Editing a nanobody against an Ig-like domain-containing protein

The target, an Ig-like domain-containing protein from Eupercaria: MELLPLLCLCLLTRSGVTSAQTNGPAPITVEEDRYVMLPCSLSNKEDITSGVFDWKKDGADAFFYANGQHSNTGRGGQIQQFKGRVFHFEDELKHGNASIIITNTKVADSGNYTCYFPKLQPPQTFKIELVVGEYVH

The starting nanobody: QVQLQESGGGLVQAGGSLRLSCAASGSLSGVLFTGWYRQAPGKEREFVAAISSRGSTNYADSVKGRFTISRDNAKNTVYLQMNSLKPEDTAVYYCAVLKVDGSIRSYWGQGTQVTVSS

Modelled complex:
Amino acid sequence: MELLPLLCLCLLTRSGVTSAQTNGPAPITVEEDRYVMLPCSLSNKEDITSGVFDWKKDGADAFFYANGQHSNTGRGGQIQQFKGRVFHFEDELKHGNASIIITNTKVADSGNYTCYFPKLQPPQTFKIELVVGEYVH
Amino acid sequence: QVQLQESGGGLVQAGGSLRLSCAASGSLSGVLFTGWYRQAPGKEREFVAAISSRGSTNYADSVKGRFTISRDNAKNTVYLQMNSLKPEDTAVYYCAVLKVDGSIRSYWGQGTQVTVSS
């Protein structure tokens, strides 16, 4: 069951966010001071609760998860920009969903994101471009 | 811990209306959005409508123009006004909350039955 990603996607599209994980990467666009979901789901939906996934923005650490420990429990080297603003979906891990939400979006969050699963055979990488624009009063 | 109590389901003729309520209690800090899902017998649970903590709304295509989601913050209650009901709307309707507490977690009500007769 994929309820949480659908719920987030629907809310994000009403906030002006274009959420896409496609074979020709269309950027996801959001205004600043909103939230955005960056989708990353395994097609076979295998349980990743005991696995590893690693989100980077332009090569810098955005969010790290390993076997129940993650950036918000102090695991990994998350850069200061993201501290306290990036969250994974705990109930979706058993369905292969490593998507994240970035809250309080900032123009500086714009960039090229990768979602990496180093322990899969073969390892898998997903790529998303995020564009955060200044909102209009 | 969030507790959700749905109410307002029942039997209604096609073309009729119902209003569902979802009263929330417990630890309500960090709620991102509250939504409604439904599950008909033998089918997968599907999205119906949601409202964010900032008031943005979204609807499944099948209910746009007929259903309206709203929130009363003083009562911690989210409503689903369902108009022009069709037999295809027959399902158990579940309220769900998505909340941040170190990670994002979902909380679900027990569901309320909506039955639309022709």
């Amino acid at each position: 069951m994929e309820l949480l990603p659908l719920l987030c996607l629907c809310l994000l599209t009403r906030s002006g966010v274009t959420s896409a994980q496609t074979n020709g990467p269309a950027p996801i666009t959001v205004e600043e001071d909103r939230y955005v979901m960056l989708p990353c789901s395994l097609s076979n939906k295998e349980d990743i609760t005991s696995g590893v996934f690693d989100w980077k923005k332009d090569g810098a650490d955005a969010f790290f998860y390993a076997n129940g420990q993650h950036s918000n429990t102090g695991r990994g080297g998350q850069i200061q920009q993201f501290k306290g603003r990036v969250f994974h979906f705990e109930d979706e891990l058993k369905h292969g969903n490593a998507s994240i939400i970035i809250t309080n979006t900032k123009v500086a969050d714009s960039g090229n994101y990768t979602c990496y699963f180093p322990k899969l055979q073969p390892p898998q990488t997903f790529k998303i471009e995020l564009v955060v624009g200044e909102y209009v009063h | 811990q969030v507790q959700l109590q749905e109410s307002g389901g029942g039997l209604v003729q096609a073309g009729g209306s119902l209003r569902l309520s979802c009263a929330a209690s417990g630890s309500l800090s960090g709620v991102l959005f509250t939504g409604w899902y439904r599950q008909a017998p033998g089918k997968e649970r599907e999205f119906v409508a949601a409202i964010s903590s900032r008031g943005s709304t979204n609807y499944a295509d099948s209910v746009k123009g007929r259903f309206t989601i709203s929130r009363d913050n003083a009562k911690n209650t989210v409503y689903l006004q369902m108009n022009s009901l069709k037999p295809e709307d027959t399902a158990v309707y579940y309220c769900a909350v998505l909340k941040v507490d170190g990670s994002i977690r979902s909380y679900w009500g027990q569901g309320t039955q909506v039955t639309v007769s022709s």

The site has several parts. The nanobody's CDR3 loop lies along target residues Phe87 to Asp91, with binder Ile104 hydrogen bonding backbone to backbone and resting its side chain against target Phe87, Phe89 and Ile101. Binder Arg54 in CDR2 forms a salt bridge with target Asp33, while binder Phe33, Tyr37, Phe47 and Ala50 meet the target's leucine-rich N-terminal stretch.

All structures and effects on binding here are a model's predictions, not measurements. Residues are numbered sequentially along each chain, not by an antibody scheme. Each trial edits the template, meaning the best design so far.

Trial 1 is p.Asn58Val, which is predicted to bind worse than the template. Binder Asn58 in CDR2 lies against target Arg14, whereas the valine variant has no reliable pose. A plausible reading is that a nonpolar side chain suits this charged neighbour less well than an amide.

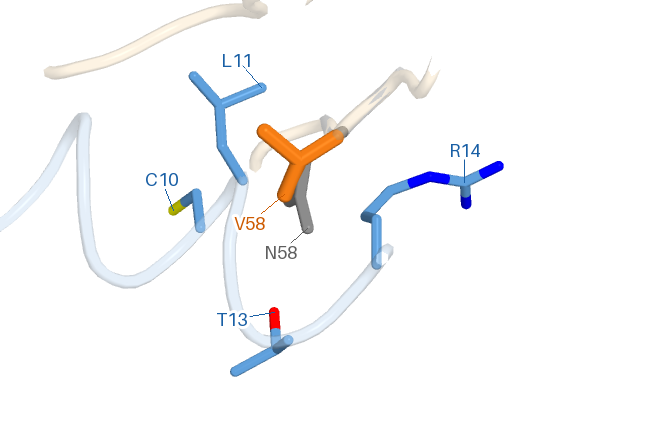
The p.Asn58Val variant laid onto the earlier pose, with the old side chain gray, the new one orange and target Cys10, Leu11, Thr13 and Arg14 blue. In every panel, a dashed line is a polar contact in that particular model; only those that persist from model to model count as bonds in the text.

Trial 2 is p.Gly102Ile. With the template as the baseline, it lowers predicted affinity. The CDR3 glycine only grazes target His70, Asn72 and Phe87, and the variant cannot be placed with confidence. Isoleucine branches right beside the backbone, which this part of the loop may accommodate poorly.

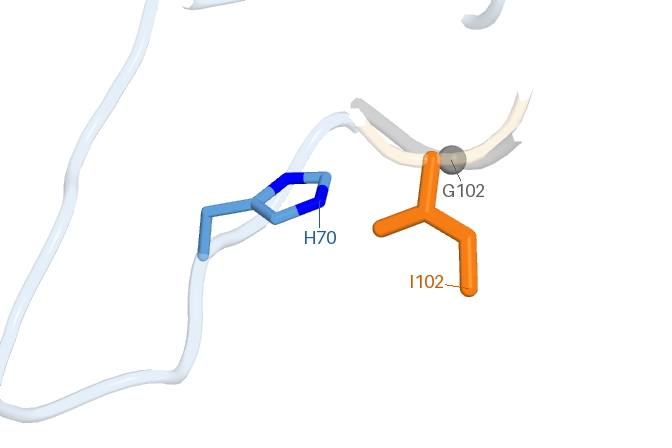
The p.Gly102Ile edit beside target His70.

Trial 3, p.Asn58Asp, is predicted to be beneficial for binding and becomes the template. Position 58 gives up its contact with target Arg14 and finds no steady partner, while a shift in pose takes binder Tyr37 off target Leu7. The contacts do not explain the gain, though longer-range attraction between aspartate and Arg14 is possible.

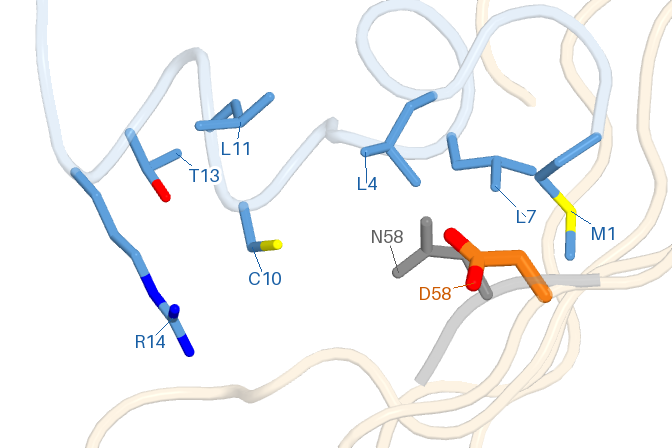
The p.Asn58Asp edit with target Leu7, Leu11, Arg14 and nearby residues.

Trial 4 is p.Ser56Tyr + p.Asp58Ala + p.Ser103Gly + p.Arg105Thr. If these edits are made, the binder is expected to bind worse. In the template, the two CDR2 positions have no steady contacts, while Ser103 and Arg105 in CDR3 touch target His88 and Glu90, respectively. The variant has no dependable pose, and no single edit can be blamed.

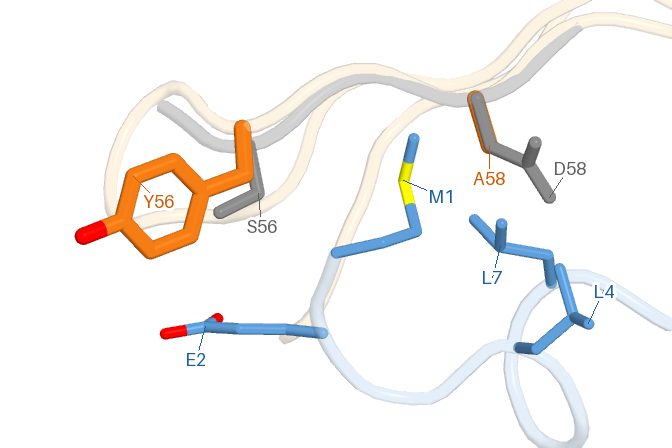
The p.Ser56Tyr + p.Asp58Ala edits laid onto the earlier pose, with target Met1, Glu2, Leu4 and Leu7.

Trial 5 is p.Val100Arg. Versus the template, it is predicted to bind far worse. Val100 in CDR3 offers a compact hydrophobic surface to target Phe87. A long, charged replacement may disturb that fit, but the variant's placement is too uncertain to show how.

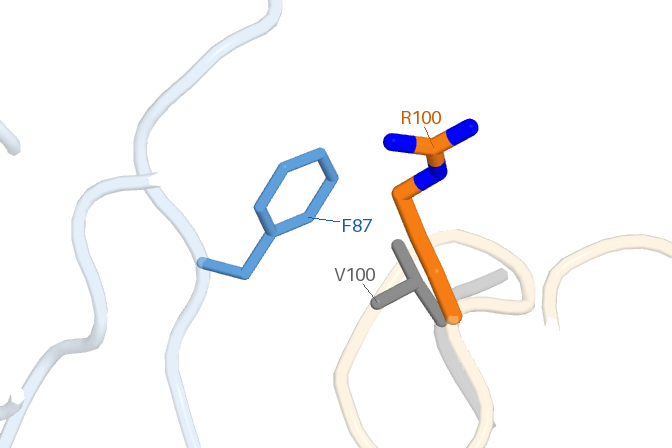
The p.Val100Arg edit beside target Phe87.

Trial 6, p.Ser56Tyr + p.Leu98Tyr, raises predicted affinity above the baseline, and both edits join the template. Where Ser56 has no steady partner, Tyr56 lies against target Arg34 and hydrogen bonds to it. In CDR3, position 98 trades target Leu6 for Pro5 and Phe89, both rings that suit an aromatic neighbour. The pose shifts, giving binder Leu32 a backbone hydrogen bond to target Tyr35 and contact with target Ile101. Neither tyrosine can take the credit alone.

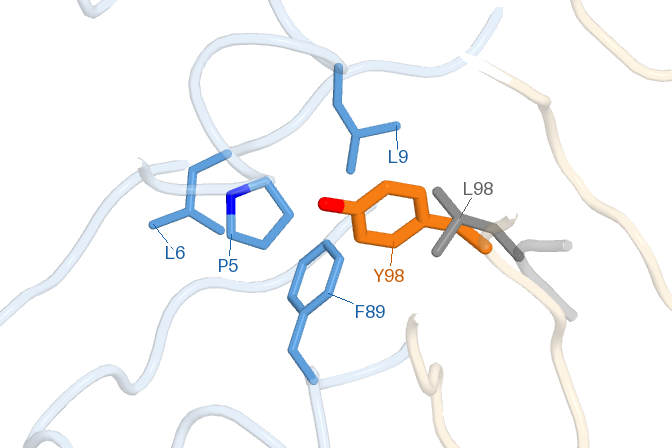
The p.Leu98Tyr edit with target Pro5, Leu6, Leu9 and Phe89.

Trial 7 is p.Phe33Ile + p.Val100Leu. Applied to this binder, the pair is predicted to be detrimental. Position 33 in CDR1 exchanges target Cys8 and Tyr35 for Leu9, while position 100 stays on target Phe87. The binder picks up other N-terminal contacts, but its Leu32 and Ser53 lose their hydrogen bonds to target Tyr35, and Leu32 leaves target Ile101. Loosening the hold around Tyr35 may be the cost.

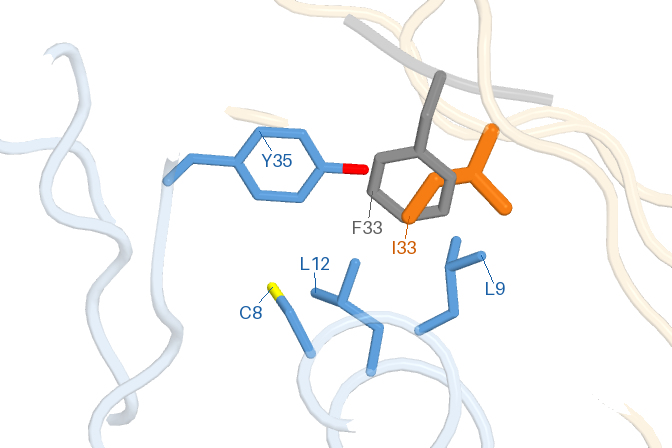
The p.Phe33Ile edit with target Cys8, Leu9, Leu12 and Tyr35.

Trial 8 makes p.Val100Arg in the current template, and the binder is expected to bind worse. Arginine reaches target Phe87 as valine does, but the pose moves, and binder Leu32 loses its backbone hydrogen bond to target Tyr35 and its contact with target Ile101. The penalty may therefore arise away from the edited residue.

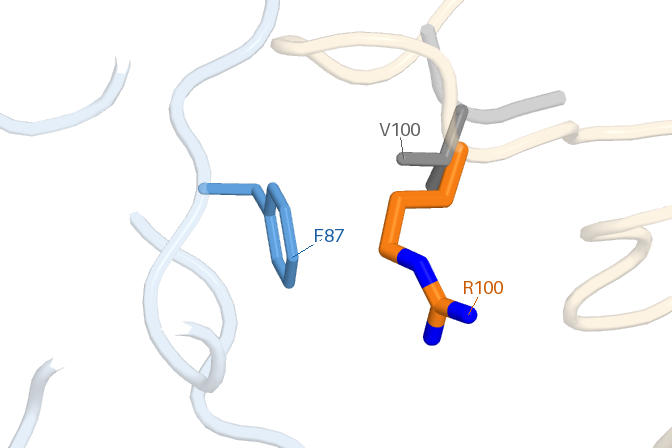
The p.Val100Arg edit with target Phe87.

Trial 9 is p.Arg54Tyr, which is predicted to bind better than the template and replaces it. The CDR2 arginine's salt bridge to target Asp33 gives way to a ring lying against target Arg34 and Tyr35. Tyrosine plausibly fits because it offers a broad surface without putting a positive charge near Arg34. As the pose adjusts, binder Tyr98 gains a hydrogen bond to target Glu92, although binder Ser53, Tyr56 and Gly102 give up interactions.

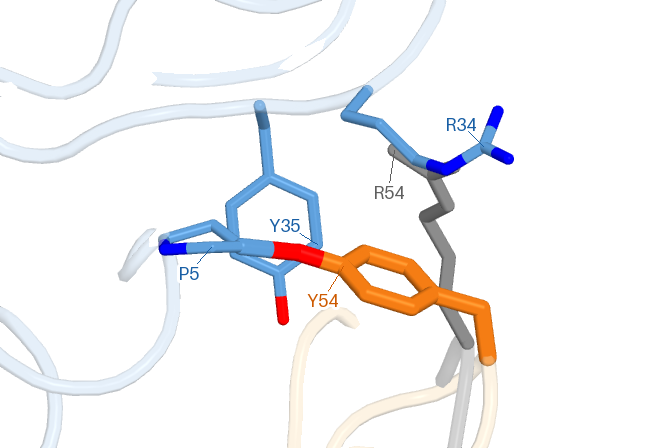
The p.Arg54Tyr edit, with the old binder laid onto the new pose beside target Pro5, Arg34 and Tyr35.

Trial 10 is p.Ser103Asp + p.Arg105Phe. Relative to the template, it sharply lowers predicted affinity. Binder Ser103 brushes target Phe87, His88 and Glu90, and binder Arg105 rests on Glu90. No trustworthy pose emerges for the variant, but adding an acid and removing a base near target Glu90 and Asp91 would plausibly be unfavorable.

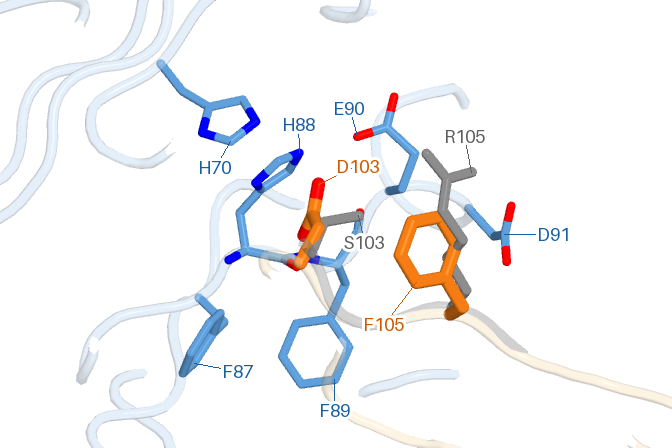
The p.Ser103Asp + p.Arg105Phe variant laid onto the earlier pose, with target His70 and Phe87 through Asp91.

Trial 11, p.Ser52Phe + p.Tyr98Ser, is predicted to be highly detrimental to binding. Position 52 in CDR2 goes from skimming target Tyr35 to pressing against it and Leu11. Position 98 loses target Phe89 and the hydrogen bond to Glu92, and only grazes Leu7. Binder Phe33 also leaves target Leu9 and Leu12. Losing the Tyr98 ring is a likely cause, though bulk at 52 could contribute.

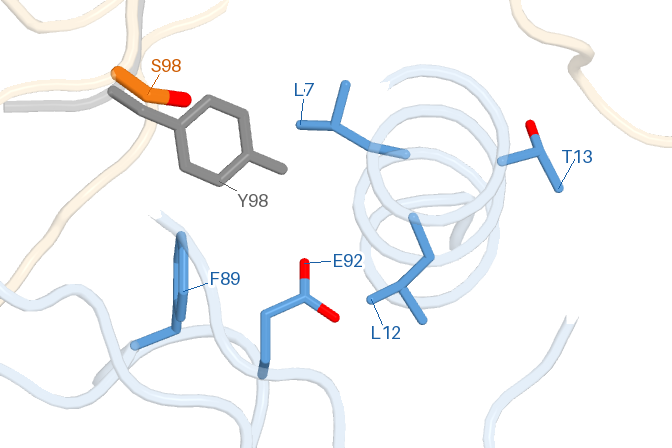
The p.Tyr98Ser edit with target Leu7, Phe89, Glu92 and nearby residues.

Trial 12 is p.Gly102Met. If it is made, the binder is expected to bind about equally well, so the template stays. Glycine's glancing contacts become packing against target Asn72 and Thr73, with a backbone hydrogen bond to Asn72. Binder Ser103 gains a hydrogen bond to target Glu90, while binder Tyr98 loses its bond to target Glu92, so gains and losses may cancel. Unlike isoleucine, methionine is unbranched, perhaps explaining why it is tolerated.

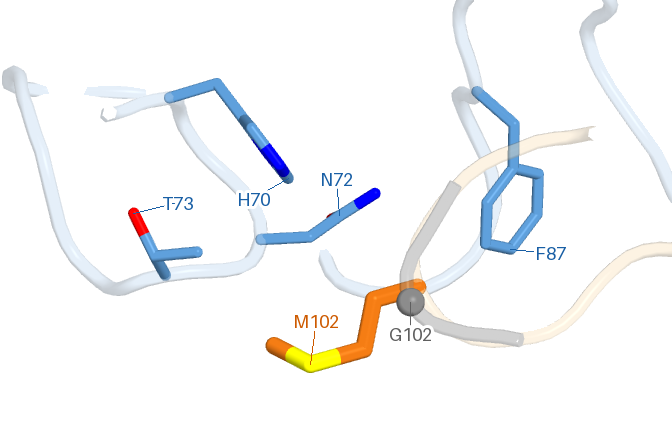
The p.Gly102Met edit with target His70, Asn72, Thr73 and Phe87.

Trial 13 is p.Tyr54Gly. Versus the template, it is predicted to bind worse. Glycine keeps none of the ring's steady contact with target Arg34 and Tyr35, and in the shifted pose binder Tyr98 loses target Phe89 and Glu92. New contacts from binder Tyr56, Gly102 and Ser103 apparently fail to compensate, which supports a role for the ring at 54.

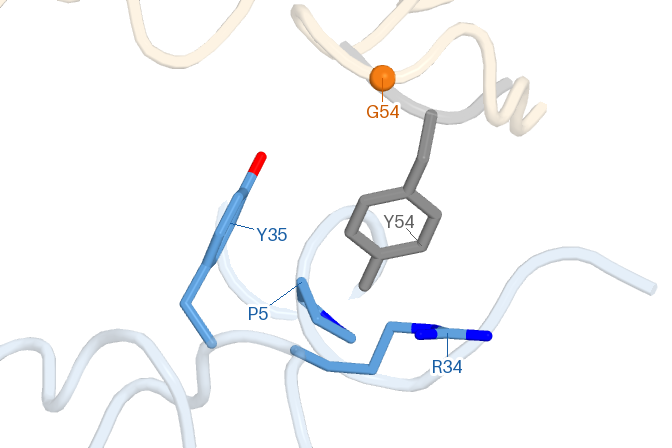
The p.Tyr54Gly edit with target Pro5, Arg34 and Tyr35.

Trial 14, p.Ser103Arg, drops predicted affinity far below the baseline. Where serine makes only light contact, arginine lies against target His88 and Glu90 and hydrogen bonds to the backbone of target Gly68. Binder Arg105 even gains a salt bridge with Glu90. These favorable-looking contacts do not account for the result.

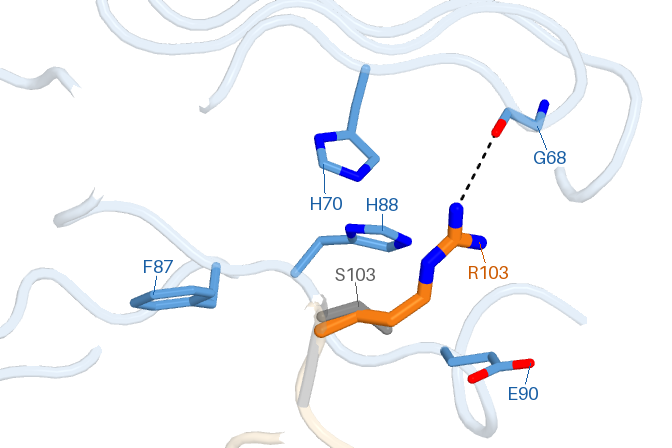
The p.Ser103Arg edit with target Gly68, His70, Phe87, His88 and Glu90.

Trial 15 is p.Leu32Val + p.Arg105Gln. Applied to the template, it is predicted to harm binding. Valine in CDR1 still touches target Tyr35 and Ile101 but lacks leucine's backbone hydrogen bond to Tyr35. Glutamine only skims target Glu90 and Asp91, whereas arginine rests on Glu90 and complements its charge. The pose also shifts, and either edit could be responsible.

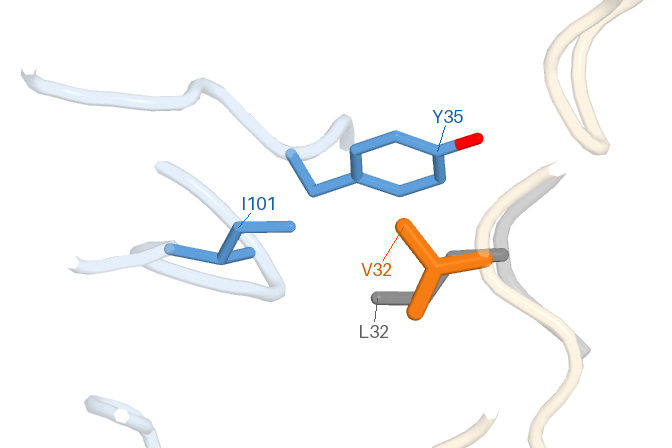
The p.Leu32Val edit with target Tyr35 and Ile101.

Trial 16 is p.Val100Arg + p.Asp101Gly + p.Gly102Met + p.Ser106Thr. With these CDR3 edits, the binder is expected to bind better, and all four enter the template. Arg100 stays on target Phe87, which Gly101 now brushes where aspartate has no steady contact. Met102 again engages target Asn72 and Thr73. Thr106 keeps the backbone hydrogen bond to target Asp91 but loses serine's side-chain bond.

Elsewhere, binder Ser53 and Ser103 gain hydrogen bonds to target Tyr35 and Glu90, respectively, while binder Phe33 leaves target Leu9 and Leu12 and binder Tyr98 loses target Glu92. Since Arg100 alone is unfavorable and Met102 alone is neutral, context seems to matter. Gly101 may let the loop accommodate them, but no variant isolates it.

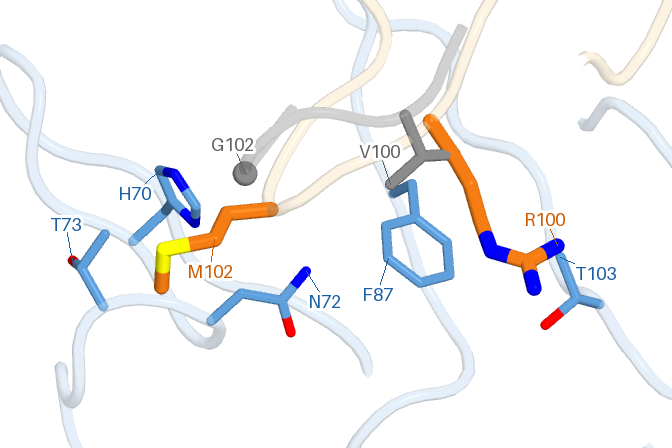
The p.Val100Arg + p.Gly102Met edits with target His70, Asn72, Thr73, Phe87 and Thr103.

Trial 17, p.Ser52Asp + p.Ile104Val, is predicted to bind about as well as the template and is not kept. Aspartate touches target Tyr35 as serine does. The shorter valine loses target Phe87 and Ile101 but keeps Phe89 and the backbone hydrogen bonds with His88 and Glu90. Binder Tyr56 also loses a hydrogen bond to target Glu31. At 104, backbone pairing may matter more than side-chain reach.

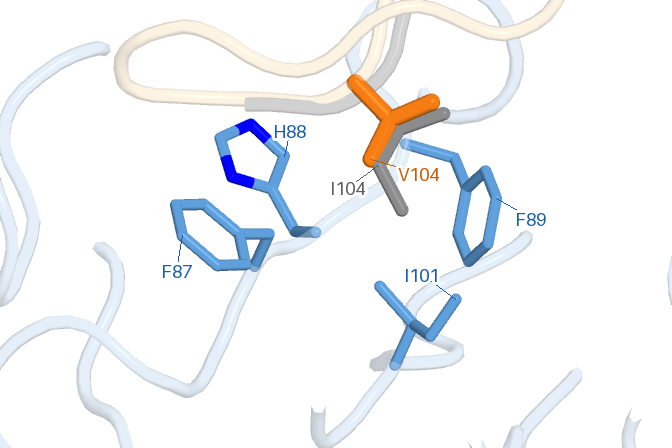
The p.Ile104Val edit with target Phe87, His88, Phe89 and Ile101.

The best design comes from trial 16 and is predicted to bind far better than the start, with a confidently modelled interface. It carries p.Arg54Tyr + p.Ser56Tyr + p.Asn58Asp + p.Leu98Tyr + p.Val100Arg + p.Asp101Gly + p.Gly102Met + p.Ser106Thr.

Its sequence: QVQLQESGGGLVQAGGSLRLSCAASGSLSGVLFTGWYRQAPGKEREFVAAISSYGYTDYADSVKGRFTISRDNAKNTVYLQMNSLKPEDTAVYYCAVYKRGMSIRTYWGQGTQVTVSS

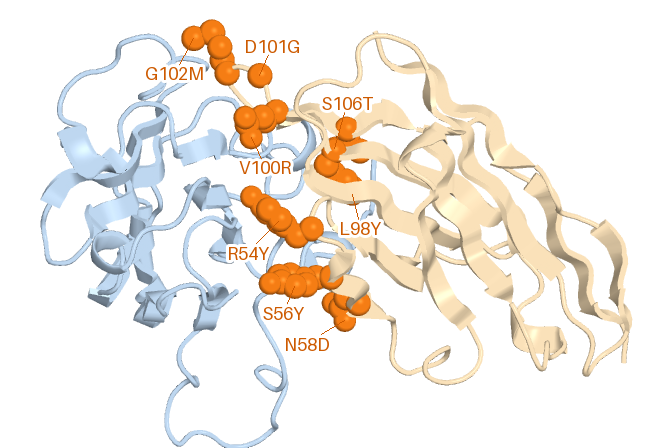
The final complex, with the target pale blue, the binder pale orange and side chains that differ from the start as orange spheres.

The predictions favor a binder that holds two patches of this target. Around target Arg34 and Tyr35, they favor tyrosines at binder positions 54 and 56 for broad packing and hydrogen bonding, supported by Ser53 and by Leu32 with its backbone bonded to Tyr35. Aspartate is the best residue tried at binder position 58, though no contact explains why.

Along target Phe87 to Asp91, they favor backbone pairing through an aliphatic residue at binder position 104, aromatic rings at 33 and 98 against target Phe89, a small serine at 103, and arginine at 105 beside the target's acids. Serine or threonine at 106 supplies a backbone hydrogen bond to target Asp91. Binder Arg100 and Met102 come out ahead only in company with Gly101 and Thr106.

The edits to avoid are valine at 58, isoleucine at 102, arginine at 103, arginine at 100 on its own, and removal of the ring at 54. With less certainty, because they come in combinations, the same goes for shrinking 32, 33 or 98 and for making the binder more negative opposite target Glu90 and Asp91.